The starting design was a 119-residue nanobody (VHH), and it had no well-defined position on its target, a MaoC-like domain-containing protein from Chloroflexota. All structures and effects described here come from computational prediction and may not reflect real binding.

Target: MGFNSFSVGHEFGPYEVSIDQKASEMYSKAIINRDLENHSPFAIVSTSFGKLLADVDLEDGAIHLNQSISWVKEINEKEMIYAKPIIDSKTERRNNVFIKIRVEYCDKSNKKLGESISTILINLDGE

Starting nanobody: QVKLEESGGGLVQAGRSLRLSCAASEHLFRLAFIGWFRQAPGKERESVAVIEILAVRISYADSVKGRFTISRDNAKKTLYLQMNSLKPEDTAVYYCAALSASNLGEWSWGQGTQVTVSS

Backbone model:
């Protein structure tokens, strides 16, 4: 089932995530614009969301509207990170549902390293 | 691995337009990147336009900026490339390619669609 079937506050995971140097380099090579120097935080967010979508079928026609990422410290390659997604909010306007999915990133000691928020639009008519 | 199938290539006169499509076997949100690449005879494969899915970013090669537009339809699991003001130097095999969010070490490639731009 898709994200709209879960209540606000529903928790997923935790998911284990690590990004080695080779994976970080592959991520960097995918960027045509080379202004970004450290891509490991984005690779961690992408991998974490990929693992979440192995457990949750994204609704057909869902649109990714916005992404924010915040880290409390620089993340090194090879660190084991635990991603803890949660349905942060759901807002319905007309036939559209706006869902914010917040992912908290923690180390092995459950110390917060950062978070990301994805905003997804689901059109109920196209479902 | 995601499977990708391109369509929409062909022979077209310079100055005209083509629209390429790429059908994916899974939802695009499962990908870190998806984009269009091209390879002209005797040349190395090059990036044309790429969407970084979760950063909500689109990047274009300098040679196509203002002429090509990449877009997607999530419901149809389809990526598009609108190619306007085509030039003979745009002649190439165009590939759809994606990098899985769960496996950042390996790109998945379509089989390619030929675009030939005549003067």
């Amino acid at each position: 089932m898709g994200f709209n079937s879960f209540s606000v506050g529903h928790e997923f995971g935790p998911y284990e995530v690590s990004i080695d140097q080779k994976a970080s380099e592959m991520y960097s090579k995918a960027i045509i614009n080379r202004d970004l120097e450290n891509h490991s935080p984005f690779a961690i967010v992408s991998t974490s969301f990929g693992k979440l979508l192995a457990d949750v079928d994204l609704e057909d026609g869902a649109i990714h509207l916005n992404q924010s990422i915040s880290w409390v410290k620089e993340i090194n390659e090879k660190e084991m990170i635990y991603a803890k997604p949660i349905i942060d909010s759901k807002t319905e306007r007309r036939n559209n549902v706006f869902i914010k999915i917040r992912v908290e990133y923690c180390d092995k000691s459950n110390k917060k390293l950062g978070e990301s928020i994805s905003t997804i639009l689901i059109n109920l008519d196209g479902e | 691995q995601v499977k990708l199938e391109e369509s929409g290539g062909g022979l077209v006169q310079a100055g005209r337009s083509l629209r390429l499509s790429c059908a994916a076997s899974e939802h695009l949100f499962r990908l870190a990147f998806i984009g269009w690449f091209r390879q002209a005879p005797g040349k190395e494969r090059e990036s044309v336009a790429v969407i970084e899915i979760l950063a909500v970013r689109i990047s274009y090669a300098d040679s196509v900026k203002g002429r090509f537009t990449i877009s997607r339809d999530n419901a149809k699991k389809t990526l598009y490339l609108q190619m306007n003001s085509l030039k003979p130097e745009d002649t190439a095999v165009y590939y759809c390619a994606a990098l899985s969010a769960s496996n950042l070490g390996e790109w998945s490639w379509g089989q390619g669609t030929q675009v030939t731009v005549s003067s």

Residues are numbered sequentially along each chain, and every edit was made in the nanobody. Each variant was compared with the baseline, the best design up to that point.

## Variant 1: H27R and F33S

Modeled first were H27R and F33S, both in CDR1, and they appeared to impair binding. One introduced a long, positive side chain, and the other traded an aromatic ring for a small hydroxyl group. Neither design settled into a reliable pose, so contacts could not explain the decline.

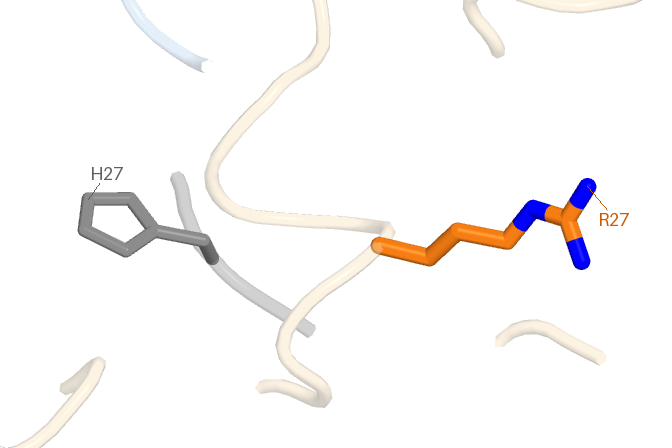
H27R, with the old binder laid onto the new pose and no target residue near enough to draw; close-ups show old side chains in gray, new ones in orange and target residues in blue. Each close-up shows one of several predicted models, with close polar atoms joined by dashes; the text goes by what most predictions agree on, which may be fewer bonds.

## Variant 2: A55V, L99K and L104E

Next to the baseline, the variant with A55V in CDR2 and L99K and L104E in CDR3 was predicted to bind worse. Its placement stayed uncertain. Charging two leucine positions may have removed useful hydrophobic surface, but no contacts confirmed this.

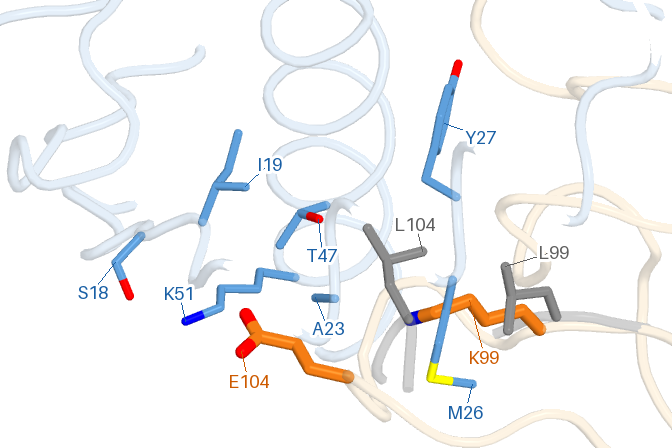
L104E and L99K, with target residues including A23, Y27, T47 and K51.

## Variant 3: V50M and L54S

With V50M and L54S in CDR2, the nanobody was expected to associate about as readily as the baseline. A pose did emerge, with S54 against the target's helical V45 and S46 and M50 grazing its A30. These modest contacts brought no advantage, and the edits were dropped.

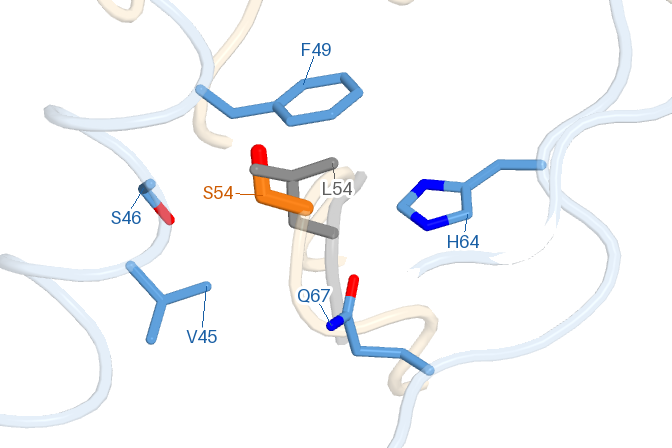
L54S, with target residues V45, S46, F49, H64 and Q67.

## Variant 4: I53P, L54F and L104R

Here the model carried I53P and L54F in CDR2 and L104R in CDR3, which appeared to weaken binding. Proline restricts the backbone and arginine adds charge, but without a dependable pose neither could be blamed, nor could the phenylalanine.

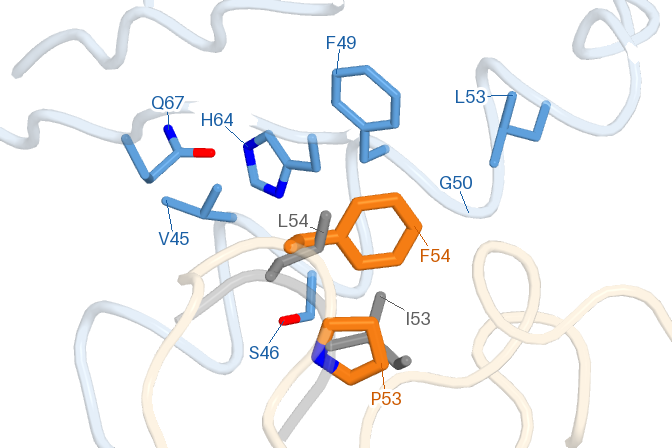
L54F and I53P, with target residues including V45, F49, L53 and H64.

## Variant 5: F33K, S59M and L104F

Compared with the baseline, the variant combining F33K, S59M and L104F, one in each CDR, had poorer predicted binding. It exchanged a ring for a charge in CDR1 and added hydrophobic bulk elsewhere. Again there was no trustworthy interface to interpret.

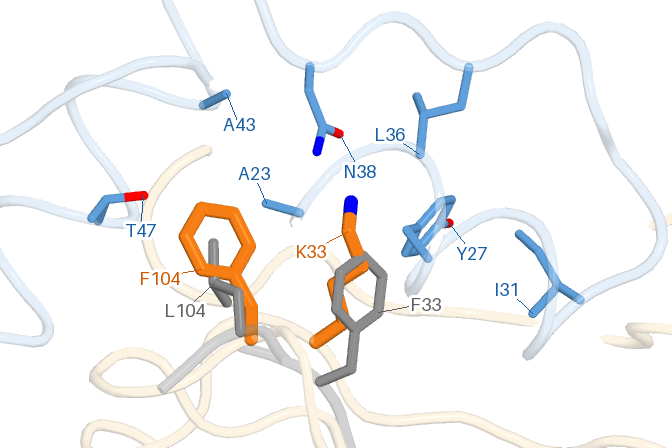
L104F and F33K, with target residues including A23, Y27, I31 and A43.

## Variant 6: L54I, L104G and G105R

The target was predicted to associate about equally well with the baseline and with a variant bearing L54I in CDR2 and L104G and G105R in CDR3. Reshaping one leucine, shifting a glycine and adding a charge left the pose unresolved. The starting design remained the baseline.

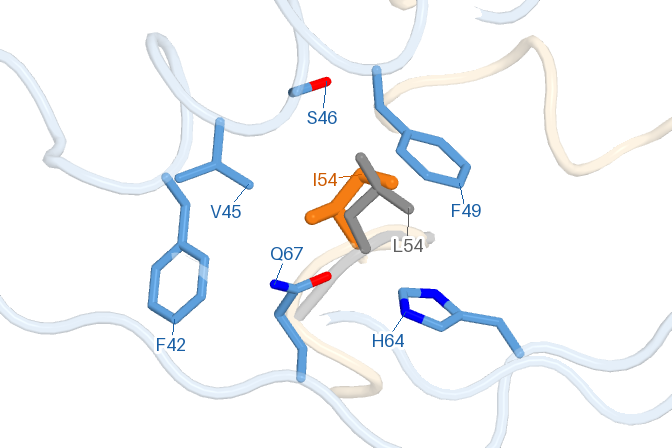
L54I, with target residues including F42, V45, F49 and H64.

## Variant 7: R30V and A55V

Modeling R30V in CDR1 with A55V in CDR2 appeared to leave binding essentially unaffected. The nanobody did take up a position, with V30 resting on the target's L53 and V55 on its F42. Both pairings were hydrophobic, but they were apparently insufficient, and neither edit was kept.

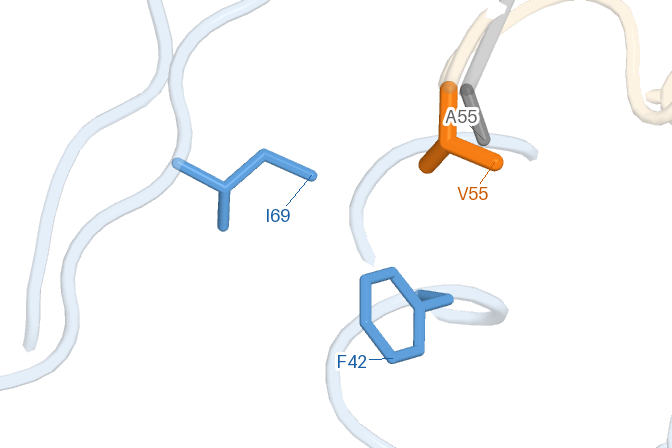
A55V, with target residues F42 and I69.

## Variant 8: F29L, R30G and A101L

Beside the baseline, the variant with F29L and R30G in CDR1 and A101L in CDR3 was computed to bind about equally well. L29 lay against the target's L58, A62, I63 and H64, where a loop runs into a strand. L101 met the helix at S46 and G50, while G30 only brushed the target's L53. Despite this plausible packing, the baseline did not change.

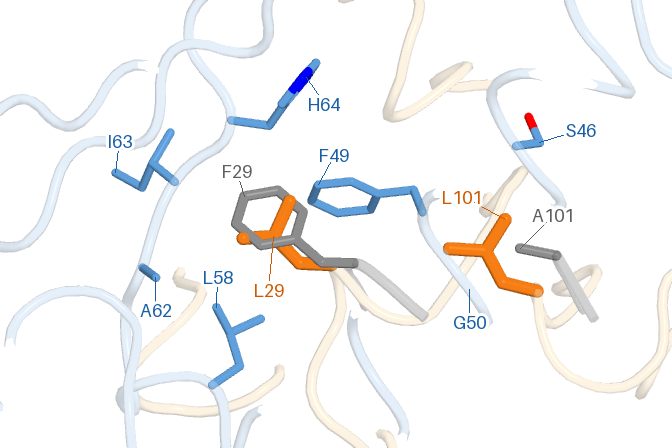
F29L and A101L, with target residues including S46, G50, L58 and H64.

## Variant 9: L54W and G105Y

With L54W in CDR2 and G105Y in CDR3, the nanobody was expected to associate far more readily than the baseline. Where there had been no settled interface, W54 now packed against the target's helical V45, S46 and F49 and the strand residue H64. Y105 lay along K22, A23 and M26 of the target and hydrogen-bonded to its D20.

Tryptophan's broad ring suits a surface spanning helix and strand, and tyrosine combines packing with a polar tip. The pair probably anchored the nanobody at separate patches, though their contributions were not isolated. Both edits entered the new baseline.

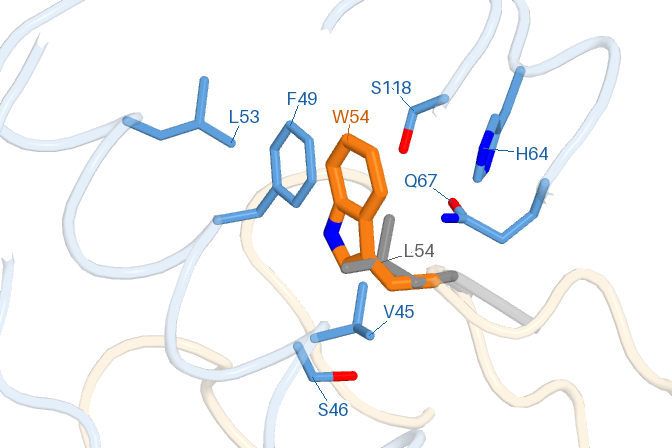
L54W, with target residues including V45, S46, F49, H64 and Q67.

## Variant 10: F29L and A101L

Modeled in this case were F29L in CDR1 and A101L in CDR3, and they appeared to enhance binding. A101 had scarcely reached the target's helix, whereas L101 packed on S46, F49 and G50. Glycine leaves room on a helix surface that a leucine can plausibly fill. L29 kept phenylalanine's contacts with the target's L58, A62 and H64 but gave up I63 and I120.

Nearby, the nanobody's H27 and R30 gained hydrogen bonds to the target backbone, while CDR2 lost some packing. Both edits were carried forward. They had brought no gain in variant 8, so their value may have depended on having W54 and Y105, or on keeping R30.

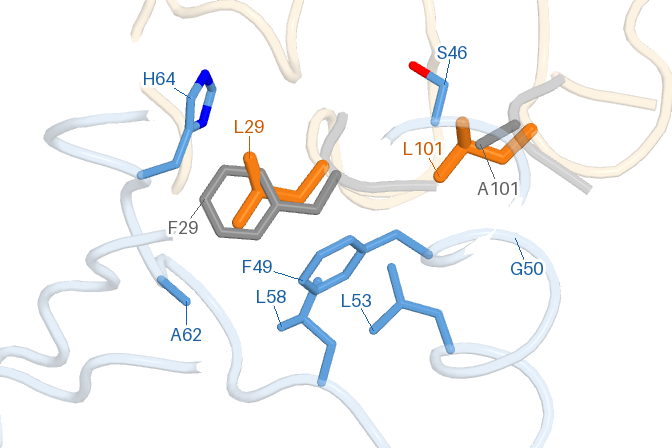
F29L and A101L, with target residues including F49, G50, L58 and H64.

## Variant 11: A32G, F33A and L104I

Next to the baseline, the variant with A32G and F33A in CDR1 and L104I in CDR3 was predicted to bind better. F33 had leaned on the target's Y27, A30 and I31, while the smaller A33 met F42 instead. I104 packed on the target's F42, A43 and S46, where leucine had made only glancing contacts with A23, M26 and T47. Position 32 remained marginal.

The nanobody's V50 now reached the target's I31, its framework S47 hydrogen-bonded to the backbone of I32, and CDR1's hydrogen bonds were rearranged. Trimming CDR1 may have let the surfaces settle closer, although no single edit could take the credit. All three joined the baseline.

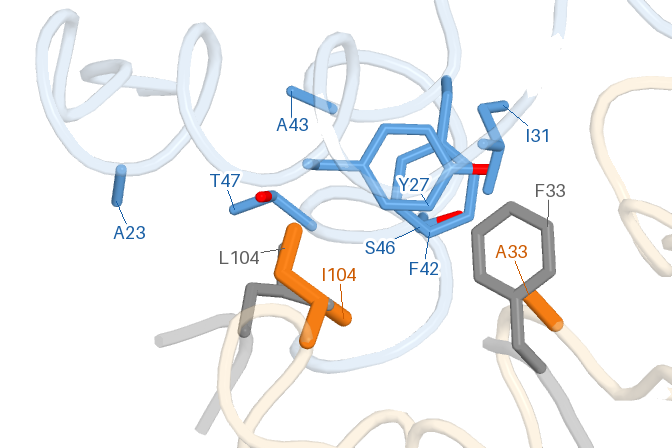
L104I and F33A, with target residues including Y27, I31, F42, A43 and S46.

## Variant 12: L29W, I104V and W107F

The target was expected to associate far less readily with the L29W, I104V and W107F variant than with the baseline. In CDR3, the shorter V104 kept the target's F42 but lost A43 and S46, and F107 met A30 in place of Y27 and I31. In CDR1, W29 retained L58 and H64 and hydrogen-bonded to the backbone of A62, a bond that the nanobody's H27 lost.

The nanobody's R30 gained a salt bridge with the target's D57, but both it and H27 came off L58. Lost packing probably outweighed the new polar contacts, and the edits were discarded.

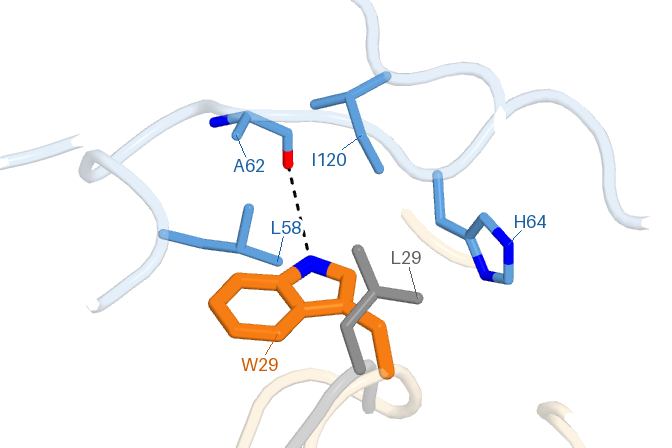
L29W, with target residues L58, A62, H64 and I120.

## Variant 13: Y105G and W107L

This model combined Y105G and W107L in CDR3, which appeared to impair binding severely. Y105 had packed on the target's A23, whereas glycine only skimmed K22 and M26. L107 lay on M26 and A30, leaving tryptophan's partners Y27 and I31. Further away, the nanobody's R30 lost the target's L58, and A33 lost F42. Removing both rings likely loosened the hold on the helix bearing A23 and Y27, and the baseline stood.

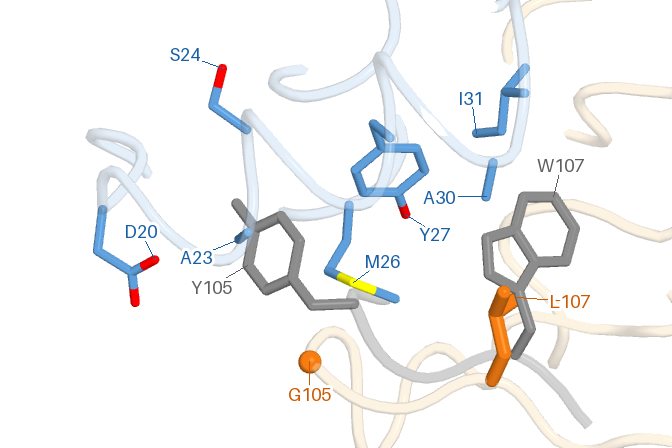
W107L and Y105G, with target residues including A23, M26, Y27, A30 and I31.

## Variant 14: L29I and S59G

Relative to the baseline, the variant with L29I in CDR1 and S59G in CDR2 had much weaker predicted binding. I29 actually added the target's A62 and I63 to leucine's contacts, and position 59 still just grazed I32.

Elsewhere, H27 lost its packing on the target's L58, and the framework residues S47 and R72 lost their hydrogen bonds to I32 and H64. Isoleucine's branching near the backbone or glycine's flexibility may have shifted the fit. Neither edit was retained.

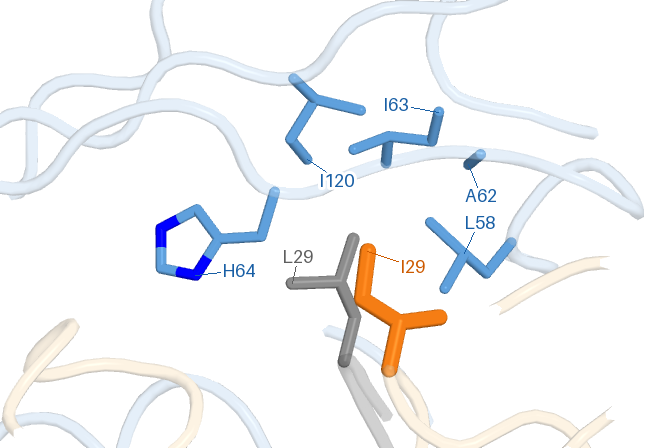
L29I, with target residues L58, A62, I63, H64 and I120.

## Variant 15: S59A and L99I

With S59A in CDR2 and L99I in CDR3, the nanobody was predicted to associate about as readily as the baseline. I99 packed on the target's Y27 and F42 just as leucine had, suggesting that either aliphatic shape suited these rings. Position 59 stayed peripheral, brushing I31 instead of I32. CDR2 gained some packing and Y105 hydrogen-bonded to the target's D20, while I104 lost A43. The baseline was kept.

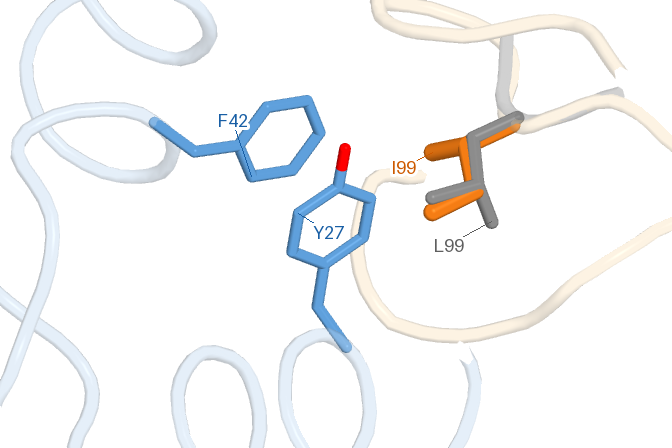
L99I, with target residues Y27 and F42.

## Variant 16: L99R and Y105L

Modeled here were L99R and Y105L in CDR3, and they appeared to reduce binding sharply. R99 still packed on the target's Y27 and added a hydrogen bond to it, but lost F42. L105 met M26 instead of A23. The nanobody's A33 also lost F42, W107 lost Y27, and S47 lost its bond to I32. A charge among aromatic rings was plausibly costly, though the loss of tyrosine could equally have been responsible. Both edits were dropped.

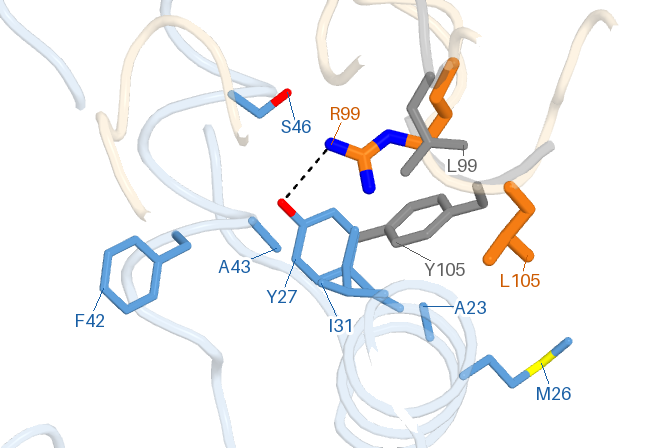
Y105L and L99R, with target residues including A23, M26, Y27 and F42.

## The final design and the target's preferences

Variant 11 was the best design overall, carrying F29L, A32G, F33A, L54W, A101L, L104I and G105Y. It had a confidently modeled interface and was predicted to bind far better than the start.

Final nanobody: QVKLEESGGGLVQAGRSLRLSCAASEHLLRLGAIGWFRQAPGKERESVAVIEIWAVRISYADSVKGRFTISRDNAKKTLYLQMNSLKPEDTAVYYCAALSLSNIYEWSWGQGTQVTVSS

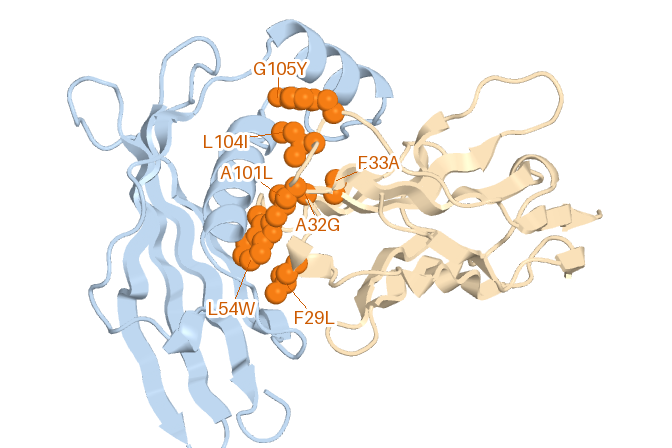
The whole final complex, with the target in pale blue, the binder in pale orange and side chains that differ from the start as orange spheres.

The predictions favored broad, largely hydrophobic coverage, with aromatics at separate patches. W54 covered the target's F49, H64, Q67 and S118, while Y105 and W107 held its A23, Y27 and I31. Aliphatic side chains suited the area around the target's F42: leucine or isoleucine at 99, leucine at 101 and isoleucine at 104, with small residues at 32 and 33. Leucine at 29 fitted against the target's L58 and H64.

Polar contacts complemented this packing. The nanobody's H27, R30 and S47 hydrogen-bonded to the target backbone, E52 to the target's Y27 and S40, and R72 to its H64.

The predictions disfavored variants that put a charge at 99 or 104, shortened I104, replaced Y105 or W107, or exchanged L29 for tryptophan or isoleucine. Because edits always came in groups, these preferences remained inferences. An extra hydrogen bond or salt bridge did not rescue predicted binding when the surrounding packing was lost.